# Mutating a nanobody against Spiroplasma RNA polymerase subunit delta

The target is DNA-directed RNA polymerase subunit delta from Spiroplasma.

Target sequence: MQNETLIEIAYSFLCKKEKSSFNEIWTHVKKQCNISKENEEKFAGELYTGMILNANFFLKNDKFWYKRSEVSLEEIKEQLTRVEIPSNKEDE

Starting nanobody, numbered sequentially rather than by an antibody scheme: QVQLQESGGGLVEAGGSLRLSCLGSGLIYDGSAVGWFRQAPGKEREFVASIGLISGSANYADSVKGRFTISRDNAKNTVYLQMSSLKPEDTAVYYCAGVDRSYNIVWGQGTQVTVSS

This is the structural model for those sequences.
């Protein structure tokens, strides 16, 4: 419905699939939200960065987005090295 | 370059409130989201909340829904996390997170929140 966030719409779409490219997700979100051409770049950027930060999404090295619940611990560890999670550098 | 600085952490009694601030640069004009994460001793870093800087839309972890509110003030380049009804299990280092132009997560230094019973 029109009160869903971009992230919620993206996740609902991804839930219907094994995996999805960002372009497929964005095409769906843009259509559902009637995003004006003038605002497409900004909202696409907001969606993409929000997906990177969201616990339900996982970007694998093949450049497809997966539901995090369906990704093995080994694959999650591979992505964590790419995400650069701090190791308490500020405390040392 | 994306740079983030957290503040507002401290010691508070259970049931109390704190407001964390994340001062950012390099985020507001590019259509970005900002998130708050936390890490308790011996646990993995976990998602707390995020906000879209264009839309203002917020997303929350189930464990904090109804108690925490994320907001932004784009004029001040600041994202806030208002924490209410704090519990001892909310004790953690809280990190602000953004995303740079290469789509890497950029972390702040973290701010300690300690909730005593």
């Amino acid at each position: 419905m029109q009160n869903e966030t971009l992230i919620e719409i993206a996740y609902s779409f991804l839930c219907k699939k094994e995996k999805s490219s960002f372009n497929e997700i964005w095409t769906h979100v843009k259509k559902q939200c009637n995003i004006s051409k003038e605002n497409e770049e900004k909202f696409a950027g907001e969606l993409y960065t929000g997906m990177i930060l969201n616990a339900n999404f996982f970007l694998k090295n093949d450049k497809f987005w997966y539901k995090r619940s369906e990704v093995s611990l080994e694959e999650i560890k591979e992505q964590l090295t790419r995400v650069e999670i701090p190791s308490n550098k500020e405390d040392e | 370059q994306v740079q983030l600085q957290e503040s507002g952490g401290g010691l508070v009694e259970a049931g109390g409130s704190l407001r964390l601030s994340c001062l950012g640069s390099g985020l507001i004009y590019d259509g970005s989201a900002v998130g708050w994460f936390r890490q308790a001793p011996g646990k993995e870093r976990e998602f707390v909340a995020s906000i879209g800087l264009i839309s203002g839309s917020a997303n929350y972890a189930d464990s904090v829904k109804g108690r925490f509110t994320i907001s932004r003030d784009n004029a001040k380049n600041t994202v806030y996390l208002q924490m209410s009804s704090l519990k001892p299990e909310d004790t953690a280092v809280y990190y602000c997170a953004g995303v740079d132009r290469s789509y890497n997560i950029v972390w702040g230094q973290g701010t300690q929140v300690t909730v005593s019973s």

All structures and outcomes here are computed predictions, with no laboratory measurement behind them.

## 1. p.Ser32Ala and p.Ser57Arg

My read on p.Ser32Ala with p.Ser57Arg is a predicted loss in affinity relative to the parent, the best design so far. In the binder's CDR1, residue 32 only grazes target Glu46 and Thr49, whether it is serine or alanine. In CDR2, Ser57 rests against target Thr5, whereas the long arginine gives up that contact and merely brushes target Glu4. The lost packing is a plausible cause, but the two mutations cannot be separated. The starting design remains the parent.

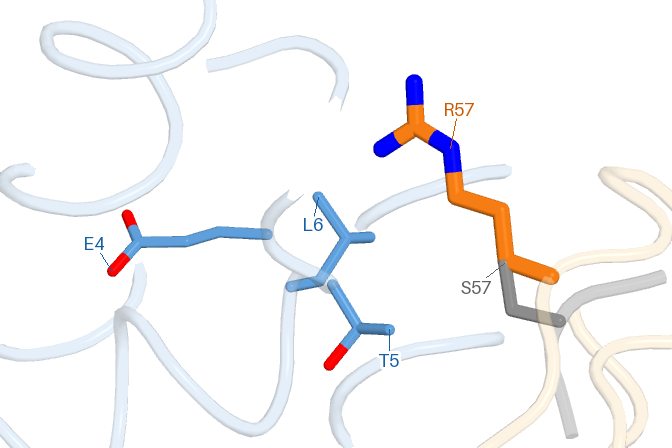
The p.Ser57Arg site, with the old side chain in gray, the new one in orange, and target Glu4, Thr5 and Leu6 in blue. In every panel, a dashed line is a polar contact in that particular model; the text goes by what most predictions agree on, which may be fewer bonds.

## 2. p.Ser55Thr

Under p.Ser55Thr, interaction with the target is predicted to be essentially unaffected. Binder Ser55, in CDR2, hydrogen-bonds to target Glu46 through both backbone and side chain. Threonine retains the hydroxyl and both bonds, which probably explains the tolerance. Its added packing against target Phe43 and Glu46 brings no clear benefit, so serine stays.

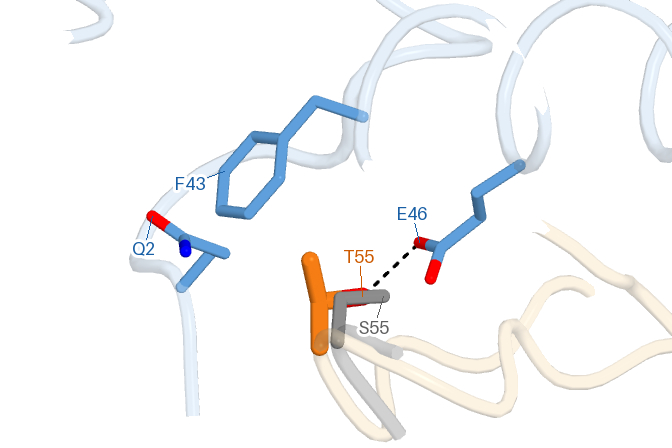
The p.Ser55Thr site with target Gln2, Phe43 and Glu46.

## 3. p.Val99Tyr

For p.Val99Tyr versus the parent, predicted binding is far weaker. Binder Val99, in CDR3, nestles against target Thr49, Ile52 and Leu53, a largely nonpolar patch of helix. The mutant cannot be placed reliably on the target, so its contacts are unknown. A reasonable inference is that the aromatic ring is too large for a space that suits valine. The parent is kept.

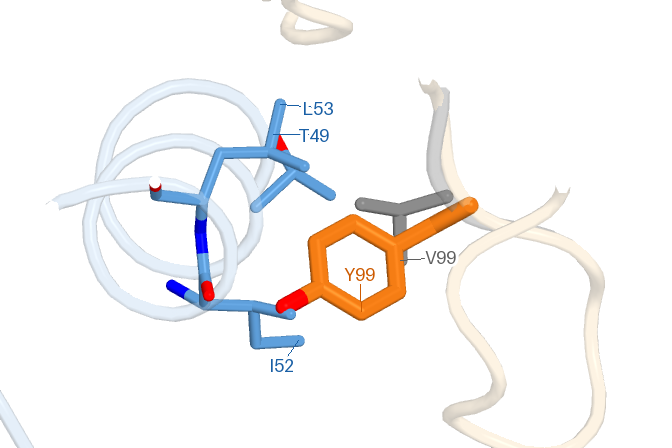
The p.Val99Tyr mutant laid onto the parent's pose, with target Thr49, Ile52 and Leu53.

## 4. p.Gly31Phe

The p.Gly31Phe mutant is expected to bind much less avidly than the parent. Binder Gly31, in CDR1, makes a backbone-to-backbone hydrogen bond with target Glu46, and with phenylalanine no dependable complex emerges. Glycine permits close approach and backbone angles that other residues find difficult, and either property could matter here. Gly31 stays.

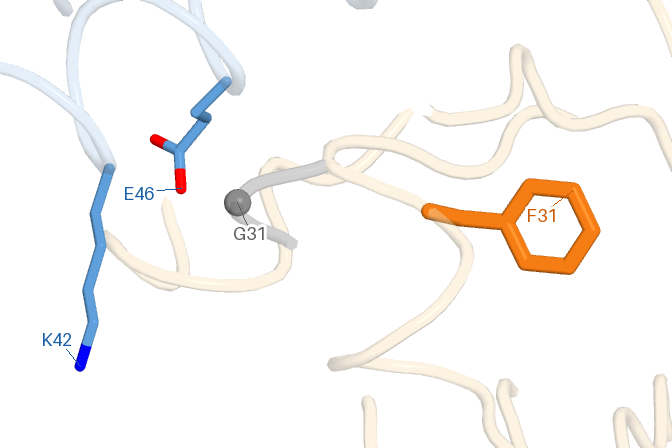
The p.Gly31Phe mutant laid onto the parent's pose, with target Lys42 and Glu46.

## 5. p.Gly31Tyr and p.Tyr103Met

The binder is altered by p.Gly31Tyr and p.Tyr103Met, and its predicted grip is greatly loosened. In the parent, Gly31 bonds to the backbone of target Glu46, while Tyr103 in CDR3 lies against target Tyr48 and Ile52. The mutant's position is too uncertain to read contacts from. Mutant 4 suggests that a ring at binder position 31 could account for the loss, leaving the methionine's effect unknown. Neither mutation is kept.

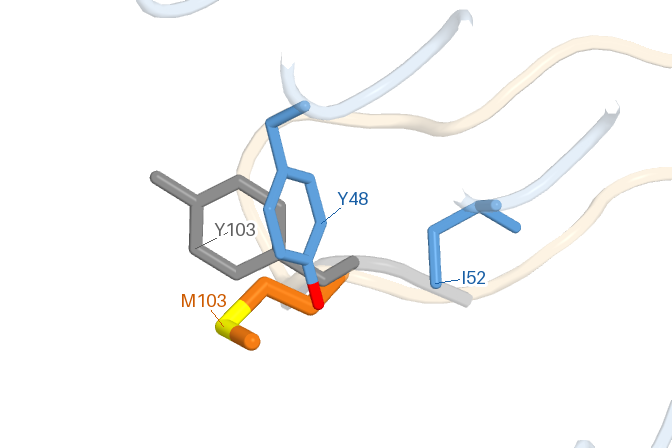
The p.Tyr103Met site with target Tyr48 and Ile52.

## 6. p.Val99Met

The mutation p.Val99Met seems to hurt predicted binding. Where binder Val99 meets target Thr49, Ile52 and Leu53, methionine meets target Gly50 and Leu53, and the nanobody shifts. Packing is also lost between binder Ala33 and target Thr49, binder Phe37 and target Leu53, and binder Tyr103 and target Ile52.

Hydrophobicity alone is apparently insufficient: a long, flexible chain in place of a compact, branched one may unsettle the surrounding interface. Val99 stays.

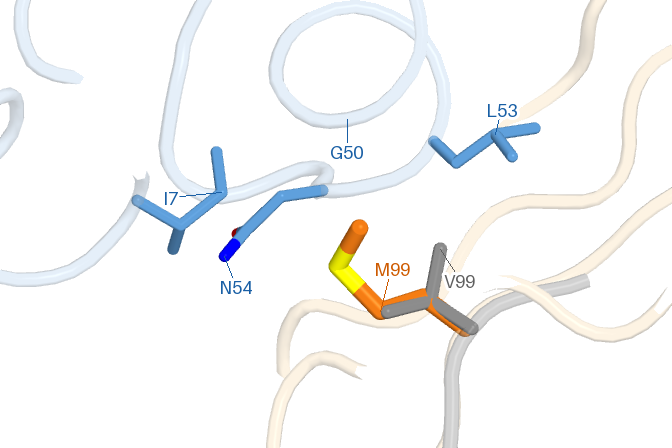
The p.Val99Met site, with the parent laid onto the mutant's pose, beside target Ile7, Gly50, Leu53 and Asn54.

## 7. p.Gly52Val and p.Leu53Val

I read p.Gly52Val with p.Leu53Val as a large loss in predicted affinity. In the parent's CDR2, Gly52 only skims target Glu46, and the backbone of binder Leu53 hydrogen-bonds to that same glutamate. The mutant has no trustworthy binding pose. Adjacent beta-branched residues might distort the loop, although this pair does not show which mutation matters. Both are dropped.

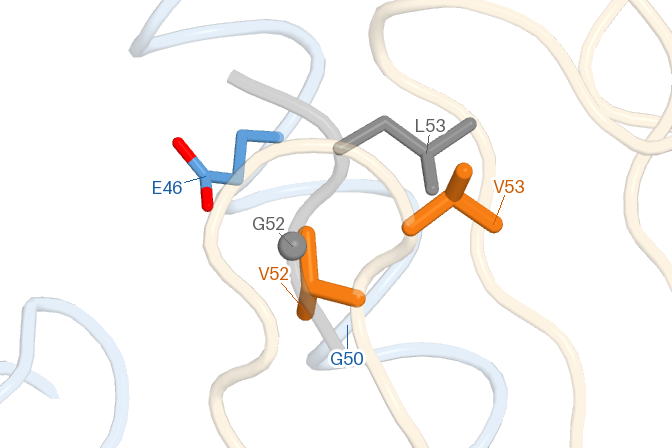
The p.Gly52Val and p.Leu53Val sites with target Glu46 and Gly50.

## 8. p.Gly52Ser

Under p.Gly52Ser, interaction with the target is predicted to be strongly disfavoured. Binder Gly52 has only a glancing contact with target Glu46, yet even a small serine leaves the nanobody without a reliable placement. The contacts do not explain this; the loop may need a shape that glycine adopts most easily. A residue can matter while hardly touching the target, and Gly52 is retained.

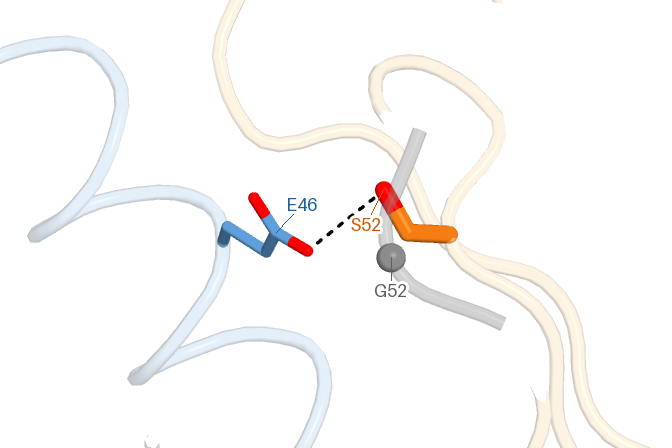
The p.Gly52Ser site with target Glu46.

## 9. p.Gly31Gln and p.Gly52Arg

For p.Gly31Gln with p.Gly52Arg versus the parent, modelled binding is far weaker. Both binder glycines lie by target Glu46, with Gly31 bonded to its backbone. Arginine near a glutamate might look attractive, but no credible complex results. Each position has already proved sensitive alone, so crowding or backbone strain at either could be responsible. The parent is unchanged.

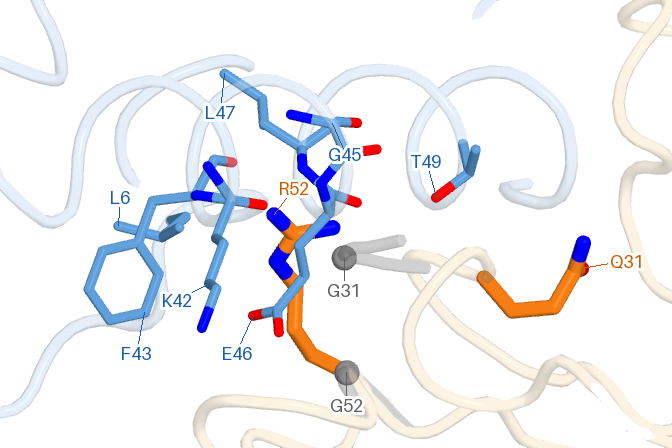
The p.Gly31Gln and p.Gly52Arg mutant laid onto the parent's pose, with target residues including Lys42, Phe43, Glu46 and Thr49.

## 10. p.Asn59Pro

The p.Asn59Pro mutant is expected to bind about as well as the parent. Binder Asn59, in CDR2, leans on target Ile7, while proline reaches both Thr5 and Ile7. Binder Ser57 gains a hydrogen bond to the backbone of target Leu6, but binder Leu53 loses its backbone bond to target Glu46. These changes may roughly cancel, and the proline is not carried forward.

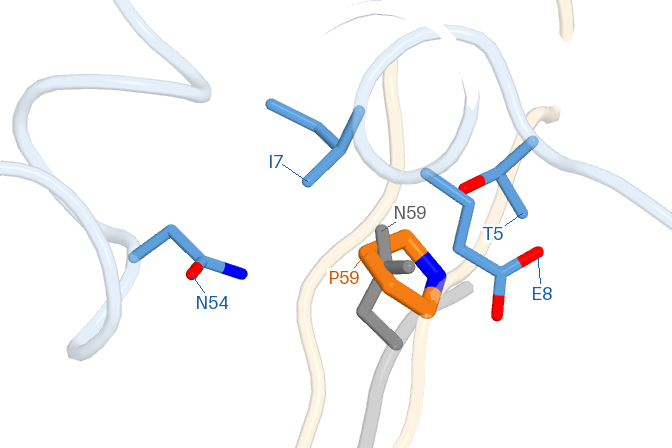
The p.Asn59Pro site with target Thr5, Ile7, Glu8 and Asn54.

## 11. p.Leu53Ile and p.Ile54Tyr

The binder's CDR2 is altered by p.Leu53Ile and p.Ile54Tyr, and its predicted grip is tightened. Binder residue 53 loses its backbone bond to target Glu46 and now only brushes it. Binder Tyr54 preserves what Ile54 does, packing against target Lys42 and Phe43 and bonding to Glu46 through its backbone. It also reaches target Asn39, adding packing and a hydrogen bond. Elsewhere, binder Asp30 gains a salt bridge with target Lys42.

Tyrosine's broad ring and polar tip seem well suited to this mixed stretch of helix, although neither mutation is tested alone. The double mutant becomes the parent.

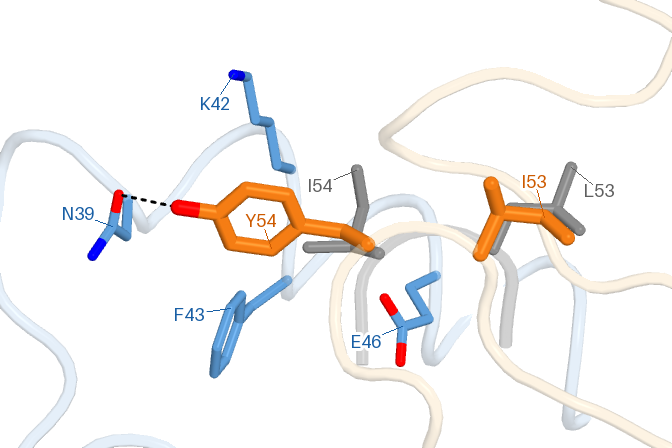
The p.Leu53Ile and p.Ile54Tyr sites with target Asn39, Lys42, Phe43 and Glu46.

## 12. p.Ile28Thr and p.Gly52Phe

Together, p.Ile28Thr and p.Gly52Phe seem to hurt predicted binding badly. Binder residue 28, in CDR1, has no consistent target contact in either form. Unlike the glycine it replaces, binder Phe52 presses against target Leu6, Ile7, Glu46 and Gly50. Binder Gly31 gains a backbone bond to target Thr49, while binder Tyr54 loses its packing against target Asn39.

The added contacts make so large a loss hard to explain. Loop strain from replacing Gly52 would fit the earlier mutants, though a role for Thr28 cannot be excluded. Neither mutation is kept.

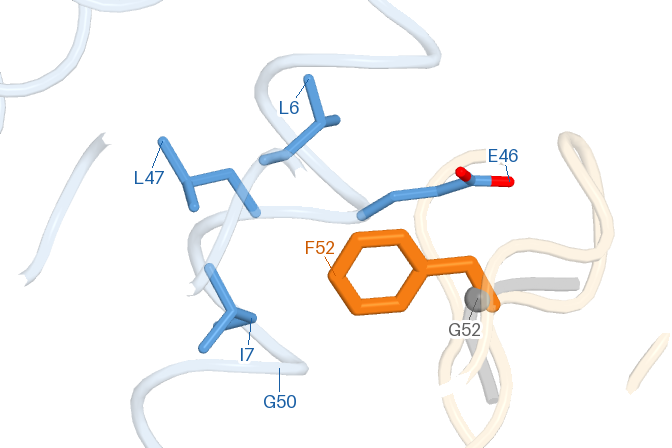
The p.Gly52Phe site with target Leu6, Ile7, Glu46, Leu47 and Gly50.

## 13. p.Val99Ile

My read on p.Val99Ile is no real difference in predicted affinity. Isoleucine covers target Thr49, Ile52 and Leu53 just as valine does. Set beside tyrosine and methionine, it suggests that this site prefers a beta-branched aliphatic residue, with room for an extra carbon but no reward for it. The parent keeps Val99.

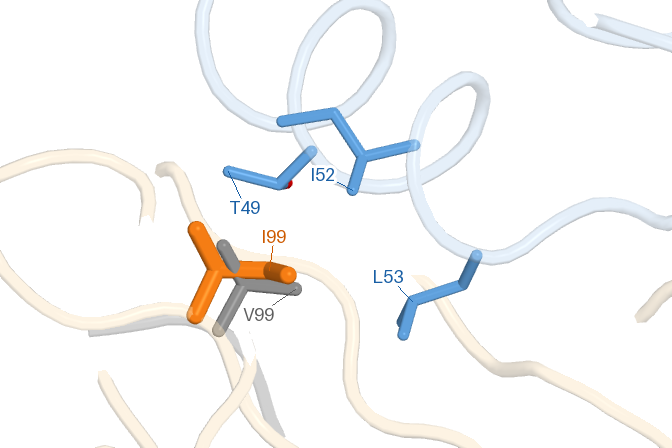
The p.Val99Ile site with target Thr49, Ile52 and Leu53.

## 14. p.Gly31Trp and p.Ser57Tyr

Under p.Gly31Trp with p.Ser57Tyr, the modelled interaction is strongly disfavoured. The parent's Gly31 bonds to target Glu46 and its Ser57 rests on target Thr5, but the mutant cannot be positioned with confidence. Tryptophan is the likelier culprit, given the result with phenylalanine at position 31, so this says little about tyrosine at 57. Both mutations are discarded.

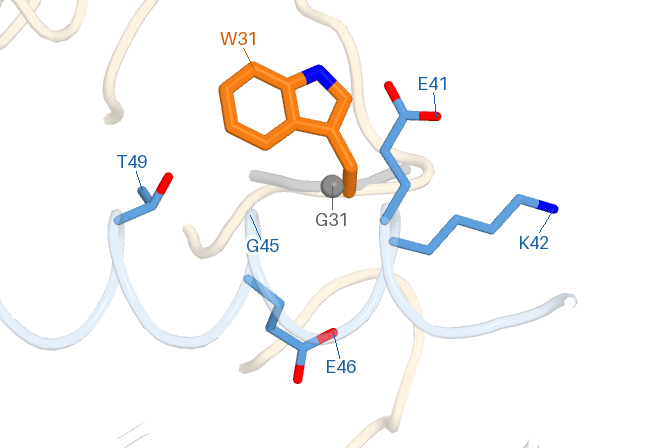
The p.Gly31Trp site with target Glu41, Lys42, Gly45, Glu46 and Thr49.

## 15. p.Ser57Asp

For p.Ser57Asp versus the parent, predicted binding is stronger. Binder Asp57 keeps serine's packing against target Thr5 and adds a hydrogen bond to the backbone of target Leu6. That leucine lies at the start of a helix, where exposed backbone NH groups are good partners for a carboxylate. This capping-like contact plausibly outweighs repulsion from nearby target Glu46, and it is one that arginine, tried in mutant 1, is ill equipped to make. This mutant becomes the parent.

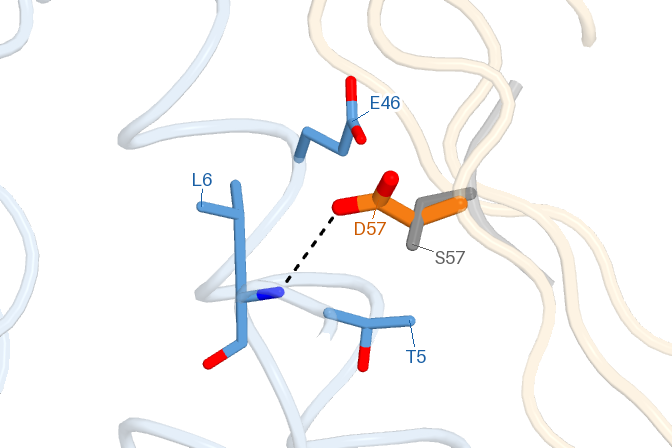
The p.Ser57Asp site with target Thr5, Leu6 and Glu46.

## 16. p.Gly31Asp and p.Ser55Val

The mutant carrying p.Gly31Asp and p.Ser55Val is expected to bind far less avidly than the parent. Both original binder residues hydrogen-bond to target Glu46, and Ser55 also contacts target Phe43 in this parent. The mutant yields no reliable pose. Aspartate would put a negative side chain near the glutamate, while valine would remove a hydroxyl that bonds to it. Either could contribute, and neither is kept.

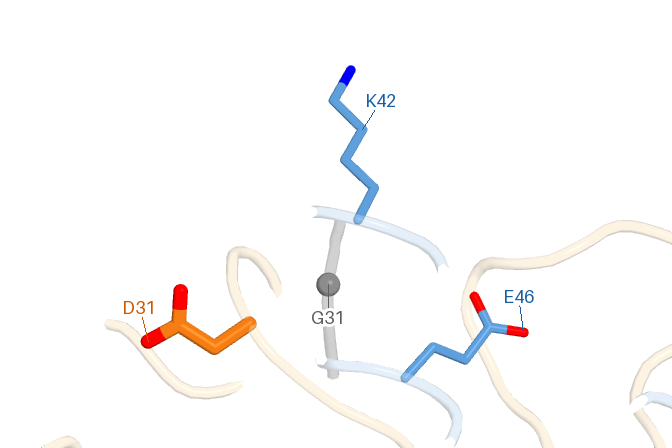
The p.Gly31Asp site, with the mutant laid onto the parent's pose, beside target Lys42 and Glu46.

## The final design

The best design carries p.Leu53Ile, p.Ile54Tyr and p.Ser57Asp. It is predicted to bind far better than the starting nanobody, although confidence in its modelled interface is only moderate.

Final sequence: QVQLQESGGGLVEAGGSLRLSCLGSGLIYDGSAVGWFRQAPGKEREFVASIGIYSGDANYADSVKGRFTISRDNAKNTVYLQMSSLKPEDTAVYYCAGVDRSYNIVWGQGTQVTVSS

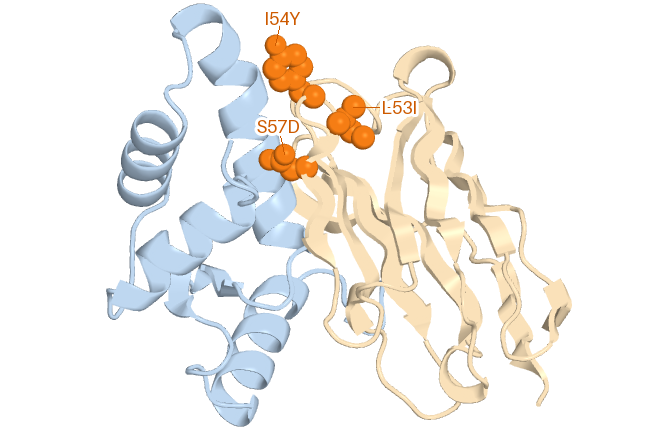
The whole final complex, with the target in pale blue, the binder in pale orange and the side chains that differ from the start as orange spheres.

## What this target wants from a binder

The predictions favour a binder that surrounds target Glu46 with hydrogen bonds, using the backbones of binder Gly31, Tyr54 and Ser55 and a small hydroxyl side chain, serine or threonine, at 55. Nearby, they favour binder Tyr54, introduced together with Ile53, against target Asn39, Lys42 and Phe43, with binder Asp30 pairing with that lysine. Aspartate is preferred at binder position 57, facing the backbone of target Leu6, while asparagine or proline at 59 can cover target Ile7.

The nonpolar side of the interface centres on target Ile52 and Leu53. Valine or isoleucine suits binder position 99, flanked by binder Ala33, Phe37, Phe47, Tyr103 and Ile105, whose individual contributions are untested.

The predictions argue against tyrosine or methionine at binder position 99 and against replacing binder Gly31 or Gly52. Every mutant lacking either glycine fares far worse, although only p.Gly31Phe and p.Gly52Ser isolate the effect.